Nanobody variants against a HigA-family antidote protein

The target is a bacterial addiction module antidote protein of the HigA family: MSNKKNLLPMIHPGEILLEEFIRPLDLSLAAVSRATSIPASRLTEITKCRRSITAETALRLARFFGTTPAFWVGLQAEHDLEAAERAVGKKVKKEVTALAR

The starting nanobody, numbered sequentially along its chain: EVQLVESGGGLVQAGGSLRLFCAASGFTYDNYIGSWLRQAPGKRREWVALINPDGDTYYADSVKDRFTISRDNAKNTVSLQMNSLKPEDTAIYFCARIPFFYSYGRVRTFIYWGQGTQVTVSS

The two are predicted to dock like this:
Amino acid sequence: MSNKKNLLPMIHPGEILLEEFIRPLDLSLAAVSRATSIPASRLTEITKCRRSITAETALRLARFFGTTPAFWVGLQAEHDLEAAERAVGKKVKKEVTALAR
Amino acid sequence: EVQLVESGGGLVQAGGSLRLFCAASGFTYDNYIGSWLRQAPGKRREWVALINPDGDTYYADSVKDRFTISRDNAKNTVSLQMNSLKPEDTAIYFCARIPFFYSYGRVRTFIYWGQGTQVTVSS
């Protein structure tokens, strides 16, 4: 059955940070770390998609790149919600009746 | 169609100054990162300077305190003032822009590049 062929890969906010901001501008993680005061090891884990972007990290990235903090928090929230939908979405639909009556 | 065009490059003596300009056409976004990068002969392209949508500026260590990035939204330009130039600043300088679209937690980003302008600093 090919229902997994219809799932797009989830987009981690660390991938967006790396591929849409850092790499296009040829920034180093060290340069970003110095500018944002985020530890370089934390940036490495985020960009390798092994660590979430916290609200504090979102504030720092937003200041440096000129985004809103909500941009980064929103990307993390979207990722986490999609992961939960894939893991328990059918169970939730079975167990919870919609309030629309 | 979006186009970025660099100008202001040329030959200058060490210790001299140049001002580069990056004019955009077809680019209508006010929220964007403006950046300058450079590529010296035989070397990889490296980041030089960045100005974010809020107007904050950031610089590579090699150019800090000598270069100033700025933007003029009315003229749709991003500029790089280069002072105290050194032979190691010799490179092709590229401008780049990344506009932001924020829509319900999603971003659509594109990077736009200029074709480059040569800066040559003689000793």

All structures and outcomes here come from computational prediction, not from measurement.

1. The first variant puts F100D and G105N into CDR3 of the starting design, our initial incumbent. F100 rests against target F21 and T67, while G105 only grazes target G74, L75 and E78. The resulting complex is predicted to be looser than the incumbent's. The variant cannot be placed reliably on the target. Burying a carboxylate beside an aromatic ring is a plausible cost, though the two substitutions cannot be separated.

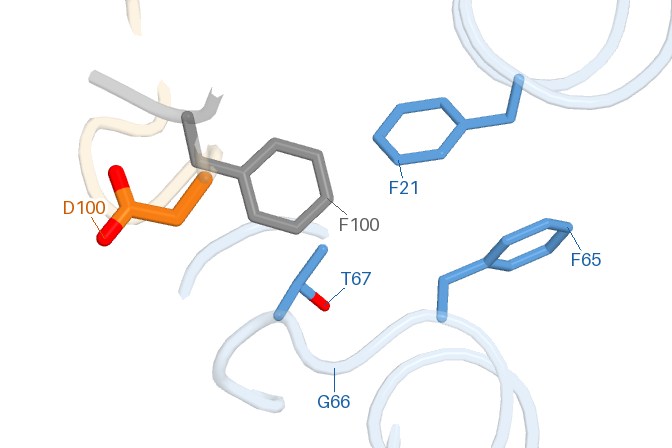
F100D, with the old side chain in gray, the new one in orange, and target F21, F65, G66 and T67 in blue. In every panel, a dashed line is a polar contact in that particular model; the text goes by what most predictions agree on, which may be fewer bonds.

2. Here D56S and F100L are examined. D56, in CDR2, forms a salt bridge with target R63, and F100 lies against target F21 and T67. Predicted binding is diminished, and the starting design stays. No dependable binding geometry emerges. Serine gives up the charge pairing and leucine lacks the flat face of a ring, so either could be responsible.

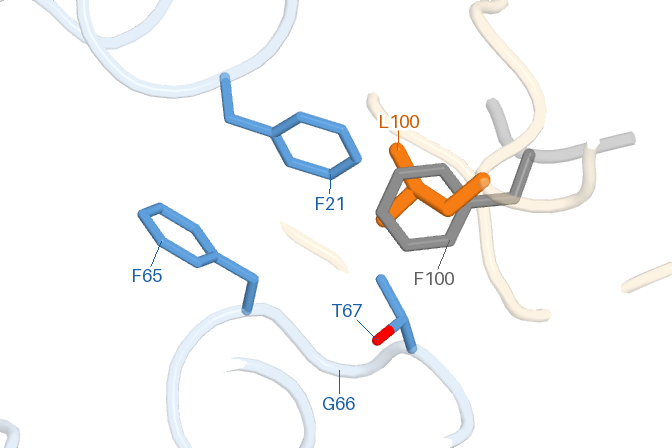
F100L beside target F21, F65, G66 and T67.

3. Y102F and G105N both fall in CDR3, where Y102 leans on target F71 and G105 skims target G74, L75 and E78. If the pair goes ahead, the incumbent is expected to remain the better binder. The variant's contacts are uncertain. The tyrosine hydroxyl may matter, or asparagine may suit this part of the loop poorly.

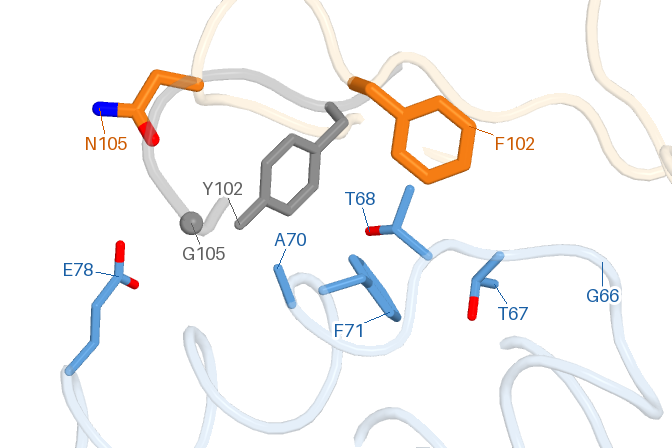
Y102F and G105N overlaid on the incumbent's pose, near target T67, T68, F71 and E78.

4. D56N, I98L and F100P alter the CDR2 salt bridge to target R63, the CDR3 contact with target L25, and the ring against target F21 and T67, respectively. Were the binder to take on all three, the predicted result would be a loss of binding. There is no trustworthy complex to inspect. Proline removes the ring and restricts the backbone, which makes it a natural suspect, but the lost charge and altered branching may contribute.

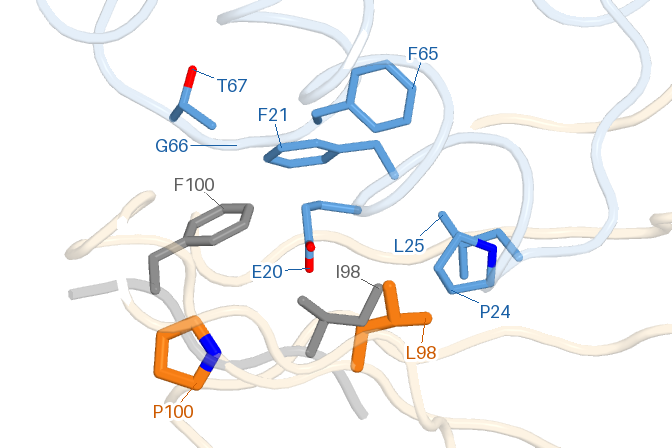
I98L and F100P with target F21, P24, L25 and T67.

5. The next variant combines I33D, L50R and Y58R. I33, in CDR1, sits against target F21, L25 and F65. In CDR2, L50 lightly touches target L25 and F64, and Y58 rests on that same F64. Modelled binding under these substitutions is impaired, so none is kept. The binder finds no well-defined position, probably because three charged side chains now face a largely hydrophobic surface that offers little in return for the water they must shed.

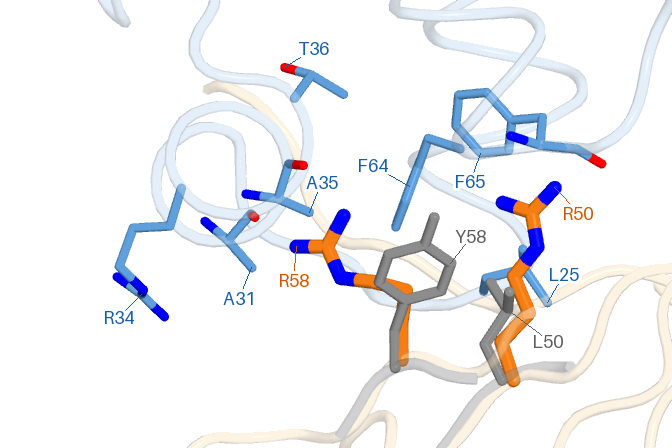
Y58R and L50R superposed on the incumbent's pose, with target L25, R34, A35 and F64.

6. F101D and R108N replace two CDR3 residues, neither of which keeps a steady contact with the target. The complex bearing them is predicted to be far tighter, and this variant becomes the incumbent. Neither new residue engages the target consistently either, so direct contacts do not explain the gain. Removing a hydrophobic ring and making the loop more negative might favor its binding conformation, but that is conjecture, and the credit belongs to the pair.

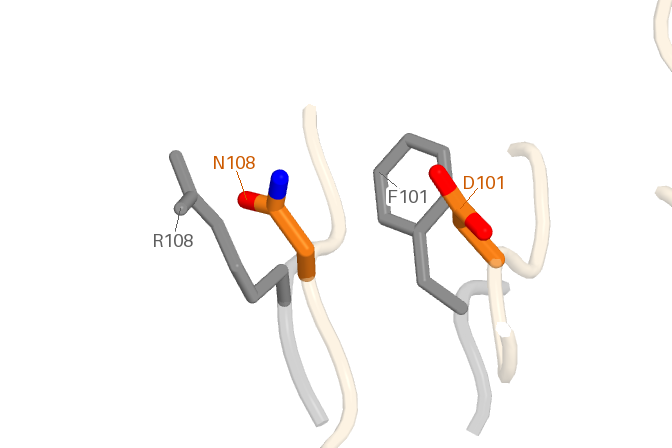
F101D and R108N, with no target residue near enough to be drawn.

7. Here the substitutions are L50F, N52I and V107E. In the new incumbent, L50 sits against target F64 and V107 against target F71. N52 hydrogen bonds to the backbone of target R63 and F64 and lies along F65 and G66. Computed binding is greatly diminished, and the set is dropped. No reliable arrangement is found. Isoleucine cannot make the amide's hydrogen bonds, glutamate brings charge to an aromatic contact, and phenylalanine may crowd its neighbors; any of these could account for the loss.

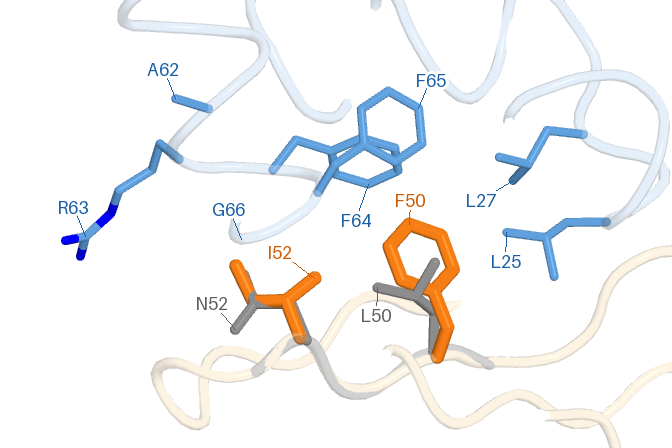
N52I and L50F laid onto the incumbent's pose, alongside target R63, F64, F65 and G66.

8. D56S returns, now with T109Q in CDR3. D56 pairs with target R63, whereas T109 only just reaches target E20. If both go ahead, the incumbent is predicted to be the better binder by a wide margin. The variant's placement is unresolved. Both variants carrying D56S have now fared worse, which suggests the salt bridge helps at this stage, although the longer glutamine could also fit badly.

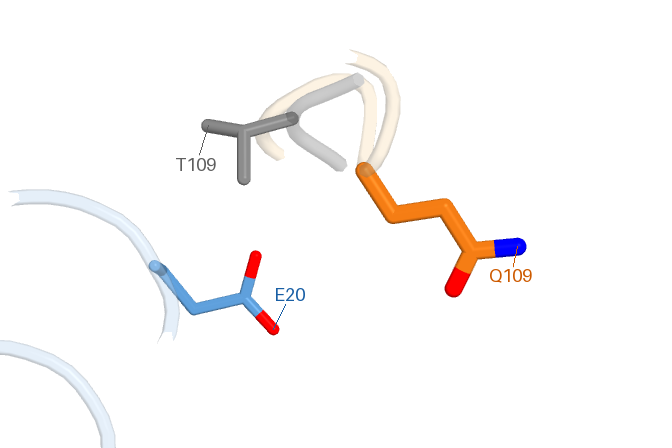
T109Q overlaid on the incumbent's pose, next to target E20.

9. D54E lengthens a CDR2 side chain that brushes target G66, and F100M replaces the ring that now spans target F21, F65, G66 and T67. Were the binder to adopt both, the expected result would be a large loss of binding. E54 makes no persistent contact, and M100 retains only target F21. A flexible methionine apparently cannot cover the surface that the ring does, though a cost from D54E is not excluded.

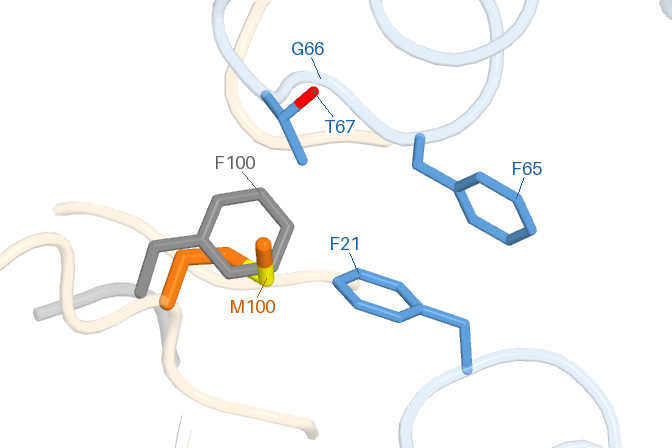
F100M with target F21, F65, G66 and T67.

10. N52L, P53Y and D54N rewrite consecutive CDR2 residues. N52 hydrogen bonds to the target backbone at R63 and F64, P53 rests on target G66, and D54 grazes that glycine. Predicted binding under this combination is severely impaired, and the incumbent stands. The new contacts cannot be assigned with confidence. This turn runs close to the target's main chain, where losing a hydrogen-bonding amide and exchanging a compact proline for tyrosine could both be costly.

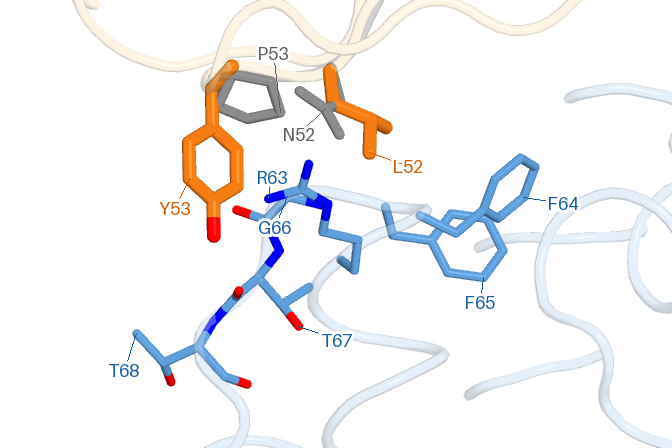
N52L and P53Y superposed on the incumbent's pose, beside target R63 through T68.

11. F100V is made alone, changing the side chain that lies across target F21, F65, G66 and T67. The complex with valine is predicted to be far looser than the incumbent's. V100 scarcely reaches target T67. Binder Y102 picks up a contact with that threonine, while binder L37 loses its contact with target L25. This variant isolates position 100, and it suggests that hydrophobic character alone is insufficient without the reach and breadth of the ring. That reading fits the aspartate, leucine, proline and methionine variants too.

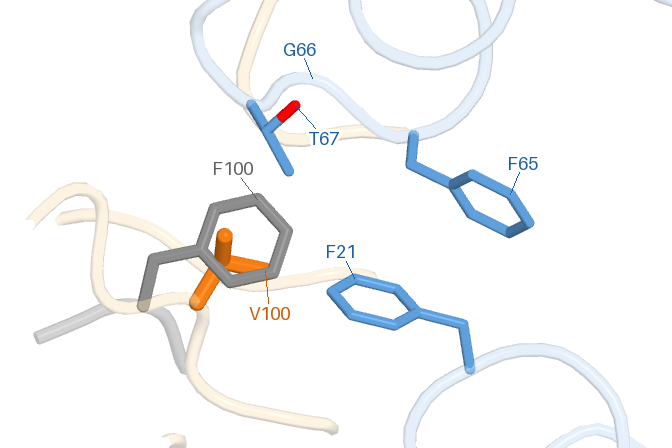
F100V near target F21, F65, G66 and T67.

12. Here L50M, N52G and T109I are examined together. L50 contacts target F64, N52 bonds to the backbone of target R63 and F64, and T109 lightly touches target E20. Modelled binding is sharply diminished, so all three are set aside. No convincing docked structure results. Glycine deletes the amide and makes the turn more flexible. Every replacement of N52 has come with a large loss, which points to its hydrogen bonds, although it is never changed alone.

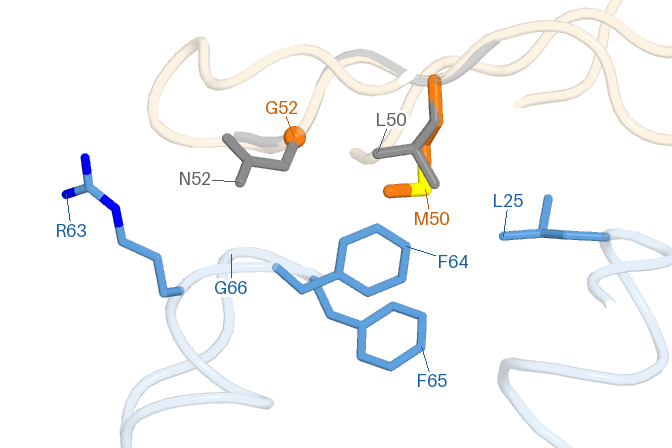
N52G and L50M laid onto the incumbent's pose, with target L25, R63, F64 and F65.

13. S35M changes a small CDR1 residue in marginal contact with target L25. If it goes ahead, the incumbent is expected to be much the better binder. The variant has no settled position on the target, but the effect belongs to this one substitution. Methionine might seem a good partner for leucine; the likely difficulty is room, since a long side chain here could displace the binder residues already gathered around target L25.

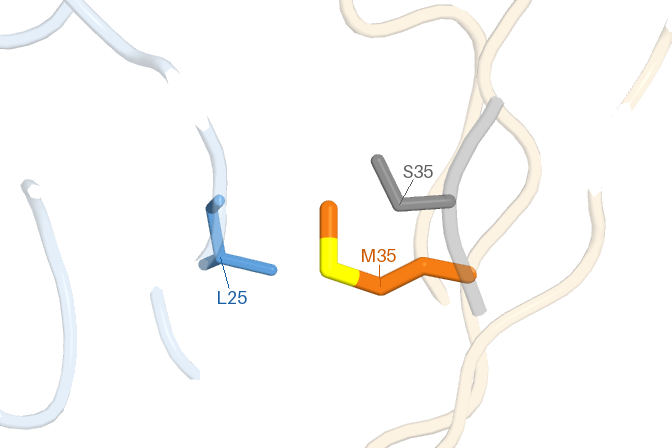
S35M and target L25.

14. D56L, N108Y and I111T come next. D56 is paired with target R63, N108 has no lasting target contact, and I111, in CDR3, sits on target P24. Were the binder to take these on, the computed result would be weaker binding than the incumbent's. L56 still lies against target R63 but cannot pair with its charge, Y108 finds no steady partner, and T111 only grazes target P24. The lost salt bridge and thinner packing are both reasonable explanations.

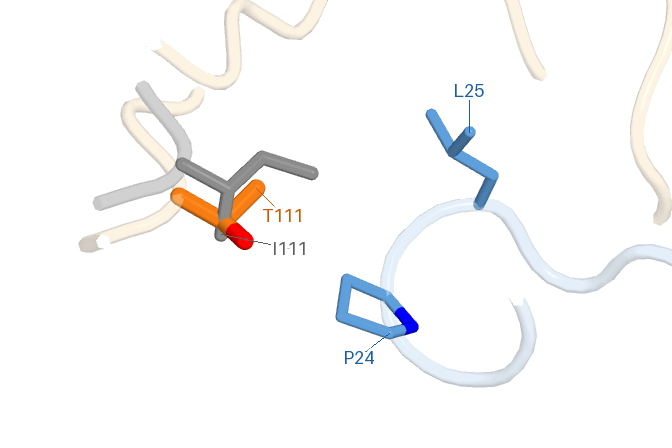
I111T beside target P24 and L25.

15. V107M and I111Y enlarge two CDR3 side chains, which rest on target F71 and P24, respectively. Binding under the pair is predicted to be impaired, and neither is carried forward. M107 reaches target F21 as well as F71, Y111 stays on target P24, and binder T109 now settles against target E20. These added contacts do not explain the loss, though the extra bulk may strain the loop.

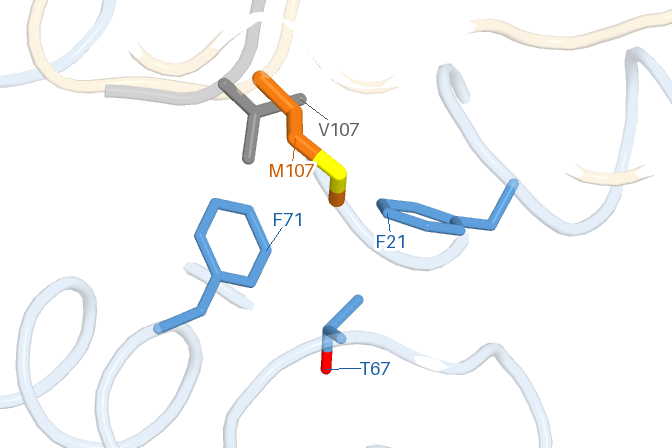
V107M with target F21, T67 and F71.

16. I33W, Y58D and F100L change one residue in each CDR. I33 contacts target F21 and F65, Y58 contacts target A35 and F64, and F100 covers target F21 and F65 through T67. The complex with all three is predicted to be much looser than the incumbent's. Its geometry is too uncertain to read. Tryptophan may be too large and aspartate too polar for these sites, while leucine removes the ring that the F100V variant suggests is important.

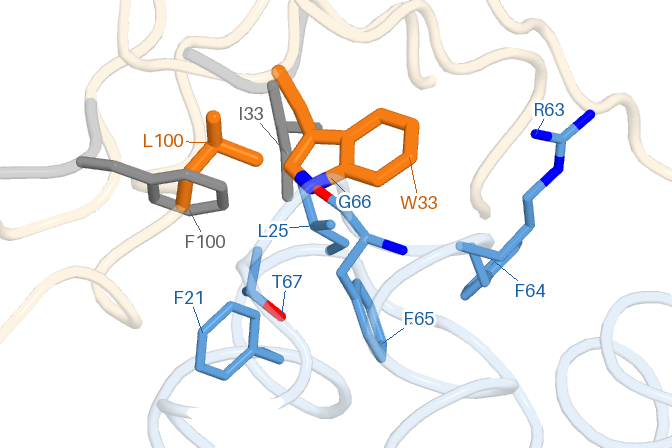
I33W and F100L overlaid on the incumbent's pose, among target F21, L25, F65 and T67.

17. Here I111H is examined by itself, replacing the isoleucine that rests on target P24. Predicted binding is enhanced, and the variant becomes the incumbent. H111 keeps the proline contact, lies against target E20, and hydrogen bonds to both that glutamate's side chain and its backbone. Binder I98 and framework W113 also gain contact with target P24, and W113 hydrogen bonds to its backbone. Histidine seems to suit this spot because its compact ring can pack while presenting polar nitrogens; neither threonine nor tyrosine makes those bonds here.

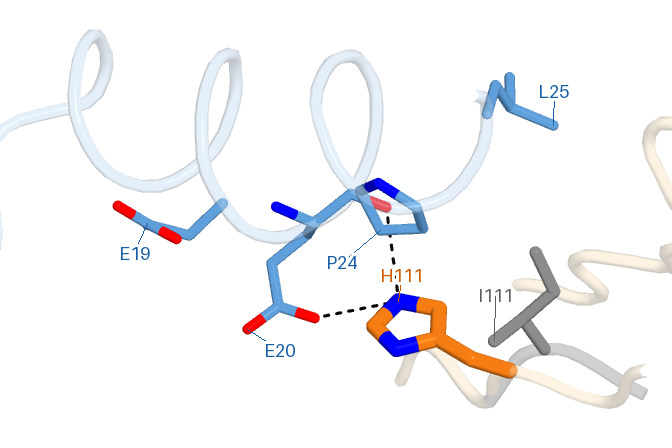
I111H with target E19, E20, P24 and L25.

18. D54N, G105E and T109V are made on the H111 design. D54 brushes target G66, G105 has no stable contact, and T109 now hydrogen bonds to target E20 while lying against it and target F21. If the three go ahead, the incumbent is predicted to be outperformed, so they are kept. N54 still only brushes target G66, and E105 has no steady partner. V109 gives up target E20 but keeps F21, and framework W47 gains a main-chain hydrogen bond to the backbone of target D26. With binder H111 also engaging target E20, the threonine hydroxyl may be dispensable, but no single substitution can be credited.

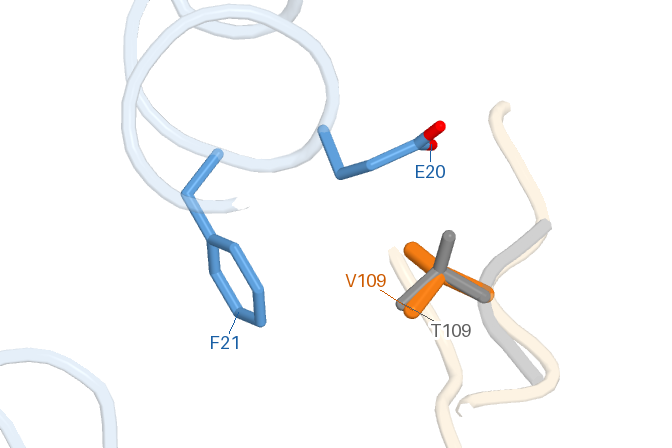
T109V beside target E20 and F21.

The best design overall is variant 18, which carries D54N, F101D, G105E, R108N, T109V and I111H. It has a confidently modelled interface and is predicted to bind far better than the start.

Its sequence: EVQLVESGGGLVQAGGSLRLFCAASGFTYDNYIGSWLRQAPGKRREWVALINPNGDTYYADSVKDRFTISRDNAKNTVSLQMNSLKPEDTAIYFCARIPFDYSYERVNVFHYWGQGTQVTVSS

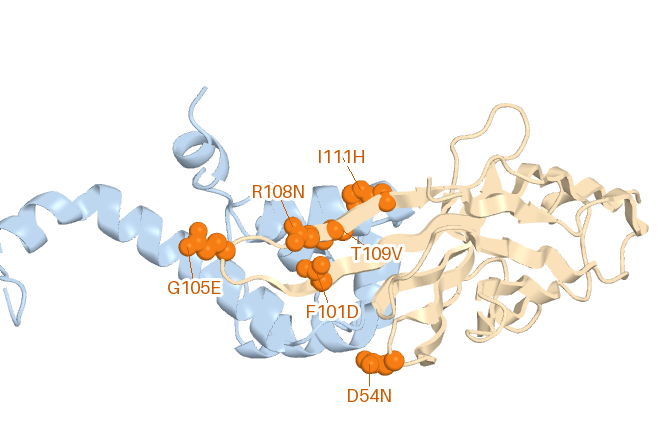
The whole final complex, with the target in pale blue, the binder in pale orange, and side chains that differ from the start as orange spheres.

Against this target, the predictions favor closely fitted nonpolar side chains over its F21, L25, F64, F65 and F71. The clearest case is binder F100, whose ring reaches from target F21 to T67. Binder I33, L50, I98, V107 and V109 supply aliphatic packing, and Y58 and Y102 add aromatic surface, though these positions are tested only in combination.

The favored polar contacts are a histidine at binder position 111, serving target E20 and P24, and an asparagine at 52, bonding to the backbone of target R63 and F64. In the unvaried framework, R45 and D61 form salt bridges with target D26 and R34, while W47 and W113 bond to the target's main chain. Binder D56 seems worth retaining, although its salt bridge to target R63 is not among the final contacts. The binder's D101 and N108 are strongly favored as a pair, despite having no steady target contact.

The predictions disfavor replacing the ring at binder position 100 or putting a long side chain such as methionine at 35. With less certainty, they also argue against removing the amide at 52, adding bulk where side chains already fit, and placing charges on the hydrophobic patch.